# Side-chain chemistry of a minibinder for fibrillarin

A binder at this site on fibrillarin must satisfy several kinds of chemistry at once: a strand edge that offers backbone hydrogen bonds, hydrophobic patches, and charges of both signs. The target is the rRNA 2'-O-methyltransferase fibrillarin of a Marine Group I thaumarchaeote, and the binder is a 76-residue miniprotein. Every structure and binding effect described here is computed, not measured.

Target sequence: MKETRIFQIQIGDKEQLATKNIVEGTKTHKEKIVIVNDEEFLEWNPYKSKLAAAIRNGLQILPIIKNSKVVCINPLEESTILHISNIVGSKGSVFVIDVDKNKKSFLNKLVDTHKNIIPIYDTVDELSFSSSITGKVDALYVDIPESEQIETIVEKYGSLLKNEGFLMLVAKKDDNAIIENDIAGWMAEQRAGLNKIREITTKLKSQFEIIQEINLGLNYGMRPYHKFYAFILAQYLHKN

Starting binder sequence: MPVRIIRPLEGPDPDRLREVKEARRTGRHLLSELGIPSQDHQLDLAESDPAAFRRQRRELRRRFGPDFDPFGFFDD

Here is the predicted structure of the unmutated complex.
């Protein structure tokens, strides 16, 4: 019933995440196609996708499933969009809104090859984009590098969510690197990052219940996936 | 190179969602079931009981290898 189309696979001695391709031959620069039982899977690299990193780092609730409608705000990672497209499948939808107006060549290619990836080009009236999105959506994925923009973006787009729909928010937790290589310097860096995340989650509490905060800068004996980032999972609080 | 599916991952489970929300509300660290302290707990411990923090760090290194130092601490 709640199929995500996400799999844990084993390749040789390594375990990793993968999703089942909906368009045969689809791959990214750092993610290879793997064939298992005549089915095509795409490796999901946590160094290239903050969503994959969140799953690897202990995300307990997978907020998107087959046939989900997902809105992605300012998607910076080709891997993340491709894998969300695979997760929701051909009958789901991935709506892509580019709020910083960067032209990403990967988005143009993805739109051409993946019919479930739907670009929203709303440059005139922010509310008019809803004509391309009929009804409410199941999940919102926000990948904004400027943390001061998060409240505005969530206020603008949060009402697109169904009641109890999920917000996936990528947040930069450390805007200033602390160069000290001692315990006091490390503690100050960690505290600054946590204070930043608390500031963000406090702003979200008027509309969302925070479910998890995942530190993407931890990787237990290996290089961190995304040192300065956190992943926040929240659930929309619909009044009435 | 051998390749196999270990398992599919499942979508939201209402019972699991309630458990995760309760753990957050009560401050219980979700990864504590795996014996891995939260970042907040590690920071609090480092400030309140540095000796206990150093013991915990040594135990994590013993468990995950001598190069396990995700927080960049020098050996105490």
């Amino acid at each position: 019933m709640k199929e995500t189309r996400i799999f844990q696979i084993q390749i040789g001695d390594k375990e990793q995440l993968a999703t089942k391709n909906i368009v045969e031959g689809t791959k990214t620069h750092k993610e290879k196609i793997v064939i298992v039982n005549d089915e095509e899977f795409l490796e999901w690299n946590p160094y290239k996708s903050k969503l994959a990193a969140a799953i690897r780092n202990g995300l307990q609730i997978l907020p998107i499933i087959k046939n989900s409608k997902v809105v992605c705000i300012n998607p910076l990672e080709e891997s993340t969009i491709l894998h969300i497209s695979n997760i929701v499948g051909s009958k789901g939808s991935v709506f892509v809104i580019d709020v910083d107006k960067n032209k990403k060549s990967f988005l143009n290619k993805l739109v051409d090859t993946h019919k479930n990836i739907i670009p929203i080009y709303d440059t005139v009236d922010e509310l008019s984009f809803s004509s391309s999105i009929t009804g409410k959506v199941d999940a919102l994925y926000v990948d904004i590098p400027e943390s001061e923009q998060i409240e505005t973006i969530v206020e603008k787009y949060g009402s697109l969510l169904k009641n109890e729909g999920f917000l996936m928010l990528v947040a930069k937790k450390d805007d200033n690197a602390i160069i000290e290589n001692d315990i006091a310097g490390w503690m100050a860096e960690q505290r600054a990052g946590l204070n930043k995340i608390r500031e963000i989650t406090t702003k979200l509490k008027s509309q969302f219940e925070i479910i998890q905060e995942i530190n993407l800068g931890l990787n237990y004996g290996m290089r961190p996936y995304h040192k300065f980032y956190a992943f926040i999972l929240a659930q929309y609080l619909h009044k009435n | 190179m051998p390749v196999r599916i270990i398992r599919p991952l499942e979508g939201p489970d209402p019972d699991r969602l309630r458990e995760v929300k309760e753990a957050r509300r009560t401050g219980r660290h979700l990864l504590s079931e795996l014996g891995i302290p939260s970042q907040d707990h590690q920071l609090d411990l480092a400030e309140s009981d540095p000796a206990a923090f150093r013991r915990q760090r040594r135990e994590l290194r013993r468990r995950f290898g001598p190069d396990f130092d995700p927080f960049g601490f020098f050996d105490d």

Each variant is made from the current lead, initially the starting design, and compared with it. All replacements are in the binder.

## The first helix and its surroundings

Does the L30F variant weaken or strengthen the binder's association with the target?

Prediction: It does neither. The binder's loop residue L30 only grazes target Q212, and phenylalanine finds no lasting contact, so the larger hydrophobic group seems to have little to bury itself against. A salt bridge between binder D44 and target R191 also disappears. The replacement is not kept.

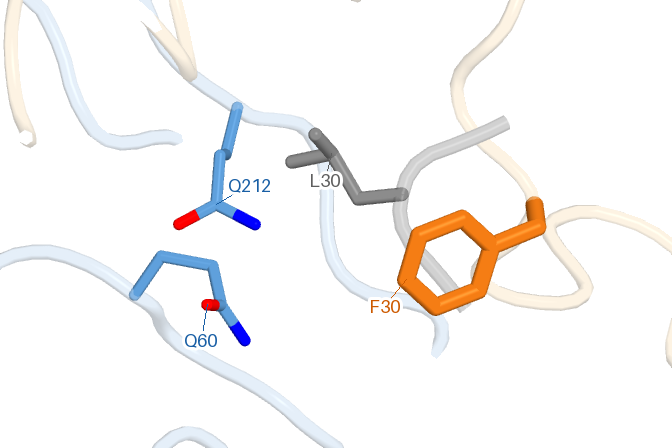
L30F near target Q60 and Q212, with the old side chain in gray, the new one in orange and target residues in blue. Only one of the repeated predictions is pictured each time, with dashes for its possible hydrogen bonds; the text counts only contacts that most of the models share.

Is the variant with R24L and L43Y a weaker or stronger partner for the target?

Prediction: Much weaker, it appears. In the current lead, R24 of the binder's first helix rests on target I210 and I211 and forms a salt bridge with E213. Binder L43, in the second helix, lies against target M187, Q190 and R191. The variant cannot be placed reliably, so its contacts are unknown. Leucine gives up the charge pairing and tyrosine may crowd its site, but the two effects cannot be separated. Both are discarded.

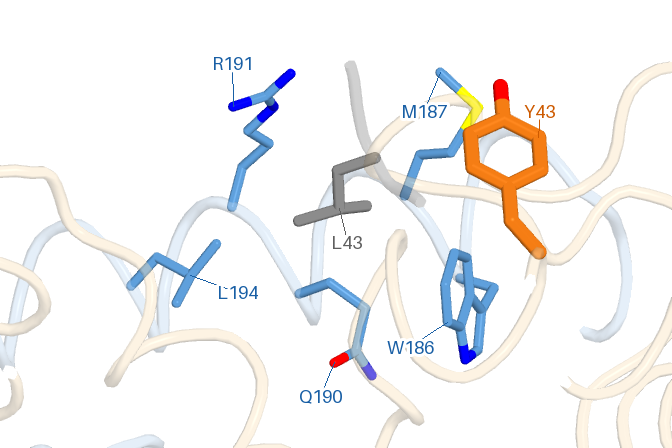
L43Y among target W186, M187, Q190, R191 and L194, with the variant laid onto the earlier design's pose.

What does R24P do to complex formation?

Prediction: Complex formation is strongly disfavoured, and again no trustworthy binding mode emerges. Arginine suits this spot because its hydrocarbon stem can lie on target I210 and I211 while its charged tip reaches E213. Losing that combination could explain both variants at position 24, although proline may also distort the helix. R24 stays.

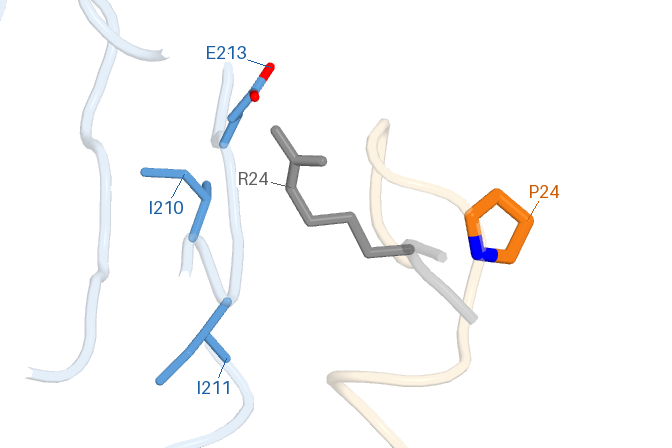
R24P beside target I210, I211 and E213.

## The second helix and the binder's loops

Which bin does D40R belong in: stronger binder, weaker binder or no change?

Prediction: Stronger binder. D40, in the binder's second helix, makes only glancing contact with target L194. Arginine puts a positive charge near target R191, which would ordinarily be unfavourable, so the local contacts do not explain the result. Elsewhere, binder F53 now meets target W186 and binder R54 meets target I183, and the benefit may come from this added packing. The variant becomes the current lead.

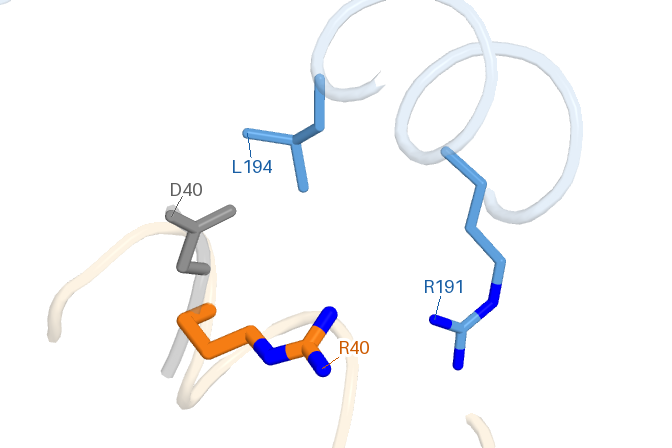
D40R near target R191 and L194.

Is binding worse or better with E33P and F73W together?

Prediction: Much better. Both positions lie in binder loops. E33 has no persistent contact, whereas P33 sits against target Q60 and L62. Nearby, the backbone of binder L30 gains a hydrogen bond to target Q60, and binder S32 reaches target G58. At position 73, phenylalanine touches target D182 and W186, while tryptophan touches N181 instead.

Toward the binder's N-terminus, E10 gains contact with target M1, L9 loses target F7 and Q8, and P12 loses a backbone hydrogen bond to target K2. Proline restricts the backbone and may hold its loop against the target, but this variant cannot apportion the gain between the replacements. Both pass into the current lead.

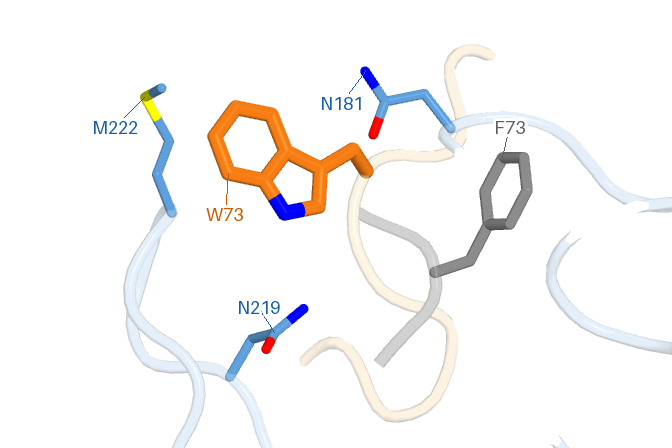
F73W near target N181, N219 and M222, with the old binder laid onto the new pose.

How does Q39L change binding?

Prediction: It leaves binding about as it is. Q39, in the binder's second helix, contacts target I214 and N215 and hydrogen-bonds to the N215 backbone. Leucine cannot make that bond and settles against target W186, Q190 and L194. Among other shifts, binder P70 and D75 gain backbone hydrogen bonds to target N57 and N181, respectively, while binder I36 and F64 leave target R56. The gains and losses seem to cancel, and Q39 remains.

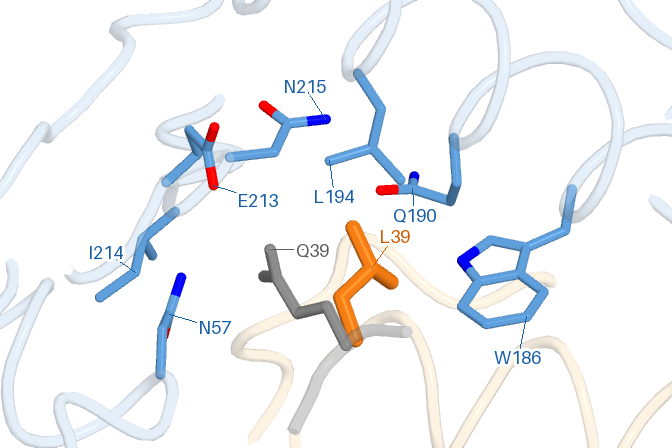
Q39L with target W186, Q190, L194, I214 and N215 among the surrounding residues.

Does P33Y weaken or strengthen the association?

Prediction: It weakens it greatly. Binder P33 nestles against target Q60 and L62, but tyrosine holds no stable contact. The loss spreads along the binder's loop: L34 and I36 leave target R56, and I36 also leaves G58. Binder L9 regains target F7 and Q8, and binder Q39 hydrogen-bonds to target Q190, apparently without making up the difference. Since neither glutamate nor tyrosine engages the target here, proline's compact ring and constrained backbone probably help seat the loop. P33 is retained.

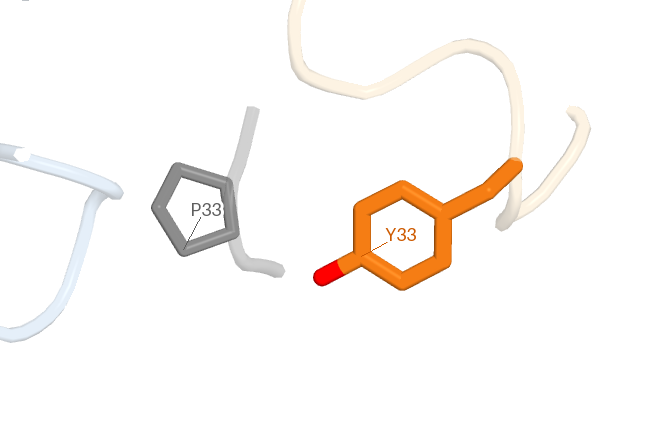
P33Y, with the old binder laid onto the new pose and no target residue close enough to be drawn.

## The strand edge and the helical face

Is the variant with I6L and L43H a weaker or stronger partner?

Prediction: Apparently neither. In the binder's strand, leucine at position 6 preserves isoleucine's backbone hydrogen bond with target Q8 and its packing on Q8, I9, Q10 and E15. Backbone pairing is plausibly indifferent to such a conservative swap. In the second helix, H43 keeps leucine's contacts with target W186, M187 and Q190 but loses R191. Binder E47 also loses its salt bridge to R191, while binder Q42 gains target W186. Neither replacement is carried forward.

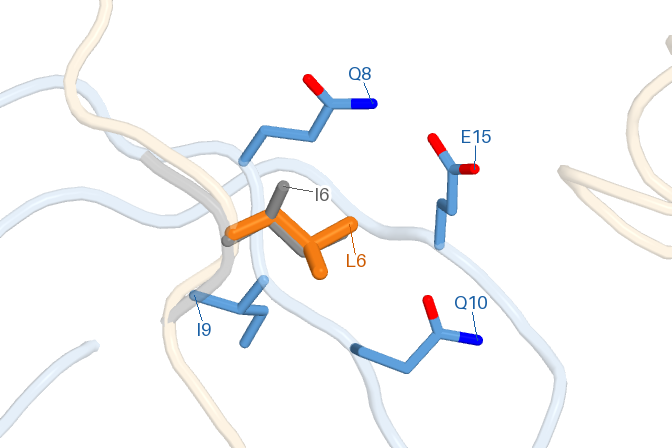
I6L alongside target Q8, I9, Q10 and E15.

How do Q39L and D69H together affect complex formation?

Prediction: Complex formation is essentially unaffected. Binder L39 again trades target I214 and N215, including the hydrogen bond, for W186, Q190 and L194. In a binder loop, D69 has no regular partner, while H69 touches target N219. The result resembles that of Q39L alone, suggesting that the histidine contact adds little. The current lead stands.

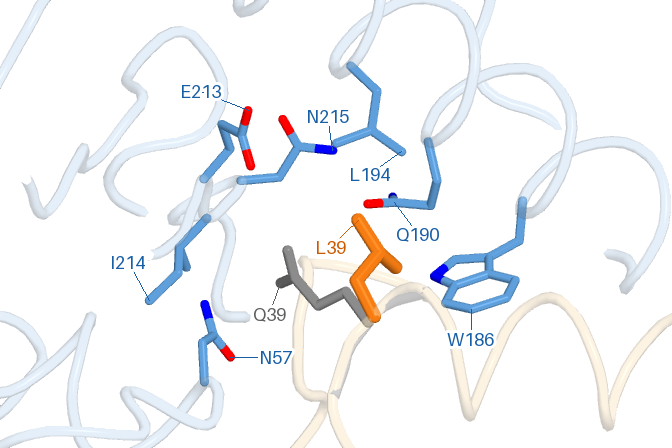
Q39L near target W186, Q190, L194, I214 and N215.

Does F53A count as a stronger binder, a weaker binder or no change?

Prediction: No change. F53, in the binder's third helix, lies against target W186, and the much smaller alanine loses that contact. Binder Q42 and R57 pick up target Y220, which may compensate. The aromatic pairing appears dispensable, which argues against its being the sole reason for the earlier gain with D40R. The current lead keeps F53.

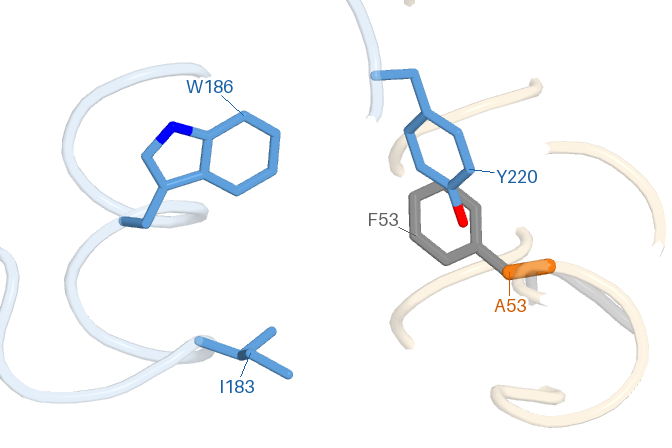
F53A near target I183, W186 and Y220.

## The chain ends and the charged surface

Is binding worse or better with D67R?

Prediction: Neither; it is about the same. The binder's loop residue D67 touches target Y220. R67 instead contacts target Y47 and hydrogen-bonds to it through its own backbone. Neither residue forms a salt bridge with the target, which may be why reversing the charge matters so little. D67 stays.

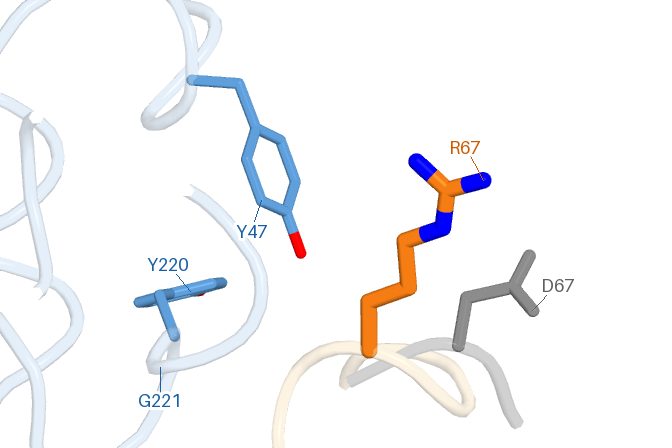
D67R near target Y47, Y220 and G221.

Briefly, what does M1L do to binding?

Prediction: It leaves binding much as before. At the binder's N-terminus, methionine and leucine both rest on target I11. These similarly sized hydrophobic side chains seem equally able to cover it, and the replacement is not adopted.

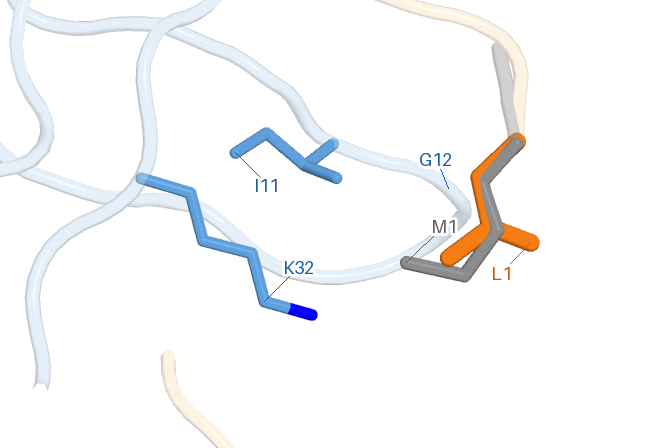
M1L near target I11, G12 and K32.

Does the variant with K21R and D69E weaken or strengthen the association?

Prediction: It does neither. In the binder's first helix, K21 forms a salt bridge with target E209 and a hydrogen bond with Q235. Arginine preserves both and adds contact with target I211, while binder R24 loses its own contact with that residue. Either positive side chain seems to serve. Loop position 69 has no lasting target contact with either acid. Both replacements are set aside.

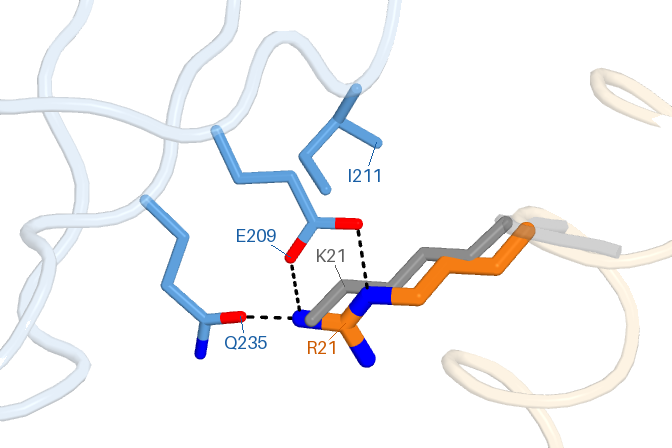
K21R beside target E209, I211 and Q235.

Is the variant with S48R and W73F a weaker or stronger partner?

Prediction: Neither, it seems. Position 48, in the binder's second helix, does not engage the target as serine or arginine. In the loop, F73 keeps tryptophan's contact with target N181 and adds I183. This hints that tryptophan is not essential once P33 is present, although the accompanying S48R leaves some doubt. The current lead keeps S48 and W73.

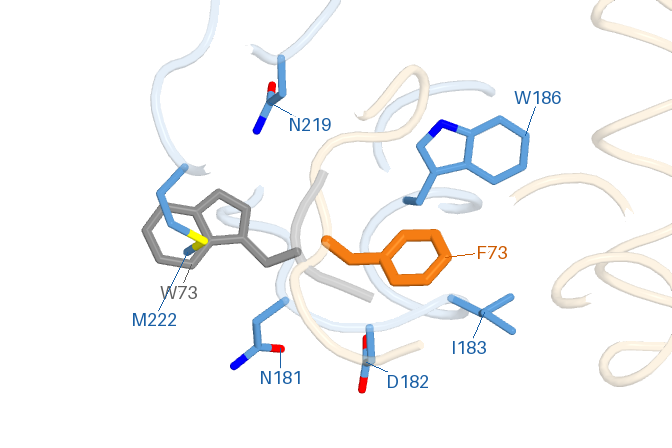
W73F with target N181, D182, I183 and W186 among its neighbours.

What is the effect of R4Y on complex formation?

Prediction: Complex formation is largely unaffected. Position 4 of the binder's strand pairs with target Q10 through a backbone hydrogen bond, which survives the replacement. Tyrosine adds packing on Q10, but neighbouring binder V3 loses target I11 and V34, possibly offsetting it. R4 remains.

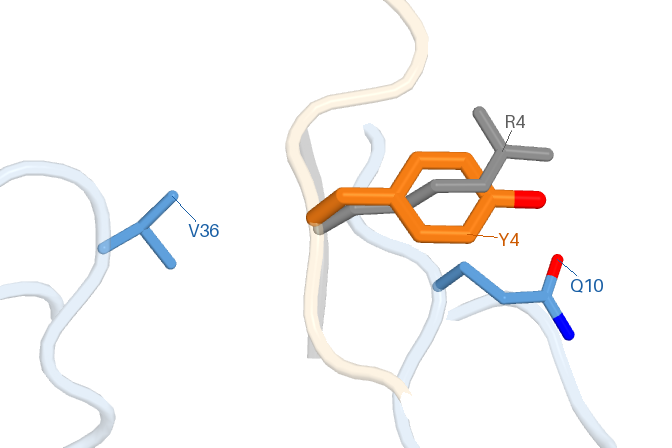
R4Y near target Q10 and V36.

Where does the variant with A46L and F71W belong: stronger binder, weaker binder or no change?

Prediction: No change. In the binder's second helix, A46 touches target M187, and the larger leucine extends to I183 and W186 as well. In the loop, F71 lies on target W186, whereas W71 merely brushes N181. A hydrophobic gain at one position may balance a loss at the other, but neither is tested alone. Neither is kept.

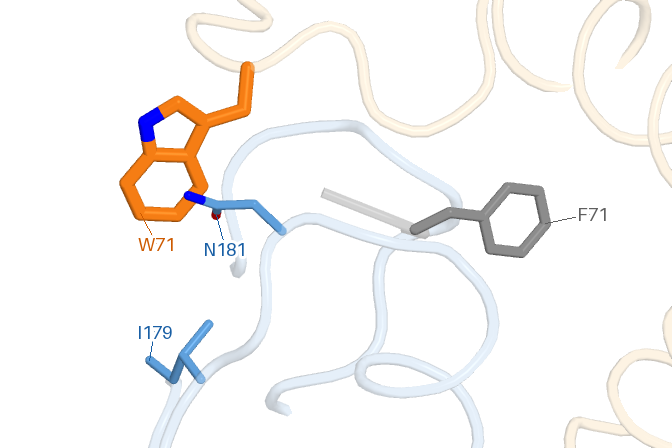
F71W near target I179 and N181, with the old binder laid onto the new pose.

## The resulting complex

The best design overall carries D40R, E33P and F73W. It is predicted to bind much better than the starting design, and its interface is modelled with confidence.

Final binder sequence: MPVRIIRPLEGPDPDRLREVKEARRTGRHLLSPLGIPSQRHQLDLAESDPAAFRRQRRELRRRFGPDFDPFGWFDD

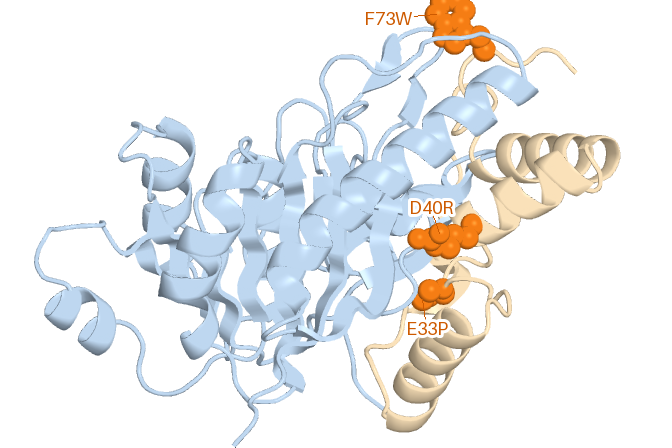
The whole final complex, with the target in pale blue, the binder in pale orange and side chains that differ from the start as orange spheres.

## What this target asks of a binder

The predictions favour a binder strand that pairs backbone to backbone with target Q8 and Q10, with hydrophobic side chains such as binder V3 and I5 covering target I11, V34, V36 and F41. The replacements tried along this edge preserve the pairing and bring no predicted gain.

On the binder's first helix, the predictions favour arginine at position 24, spanning target I210, I211 and E213. Position 21 suits lysine or arginine opposite target E209, and binder L17 provides hydrophobic cover for target I61, F166 and I211. In the following loop, proline is favoured at position 33, against target Q60 and L62, with binder L34 and I36 packing beside target R56.

The target's helical face around W186 and M187 is covered by binder L43, A46 and several aromatic residues, and it appears more forgiving. Arginine is favoured over aspartate at binder position 40, despite nearby positive charge on the target. Position 39 accepts glutamine or leucine, and position 73 seems to accept phenylalanine or tryptophan.

The changes to avoid are proline at position 24, the combination of R24L and L43Y, and tyrosine in place of P33. Extra bulk or an added contact is not enough reason to expect tighter binding, because in these models a local gain often comes with a loss elsewhere.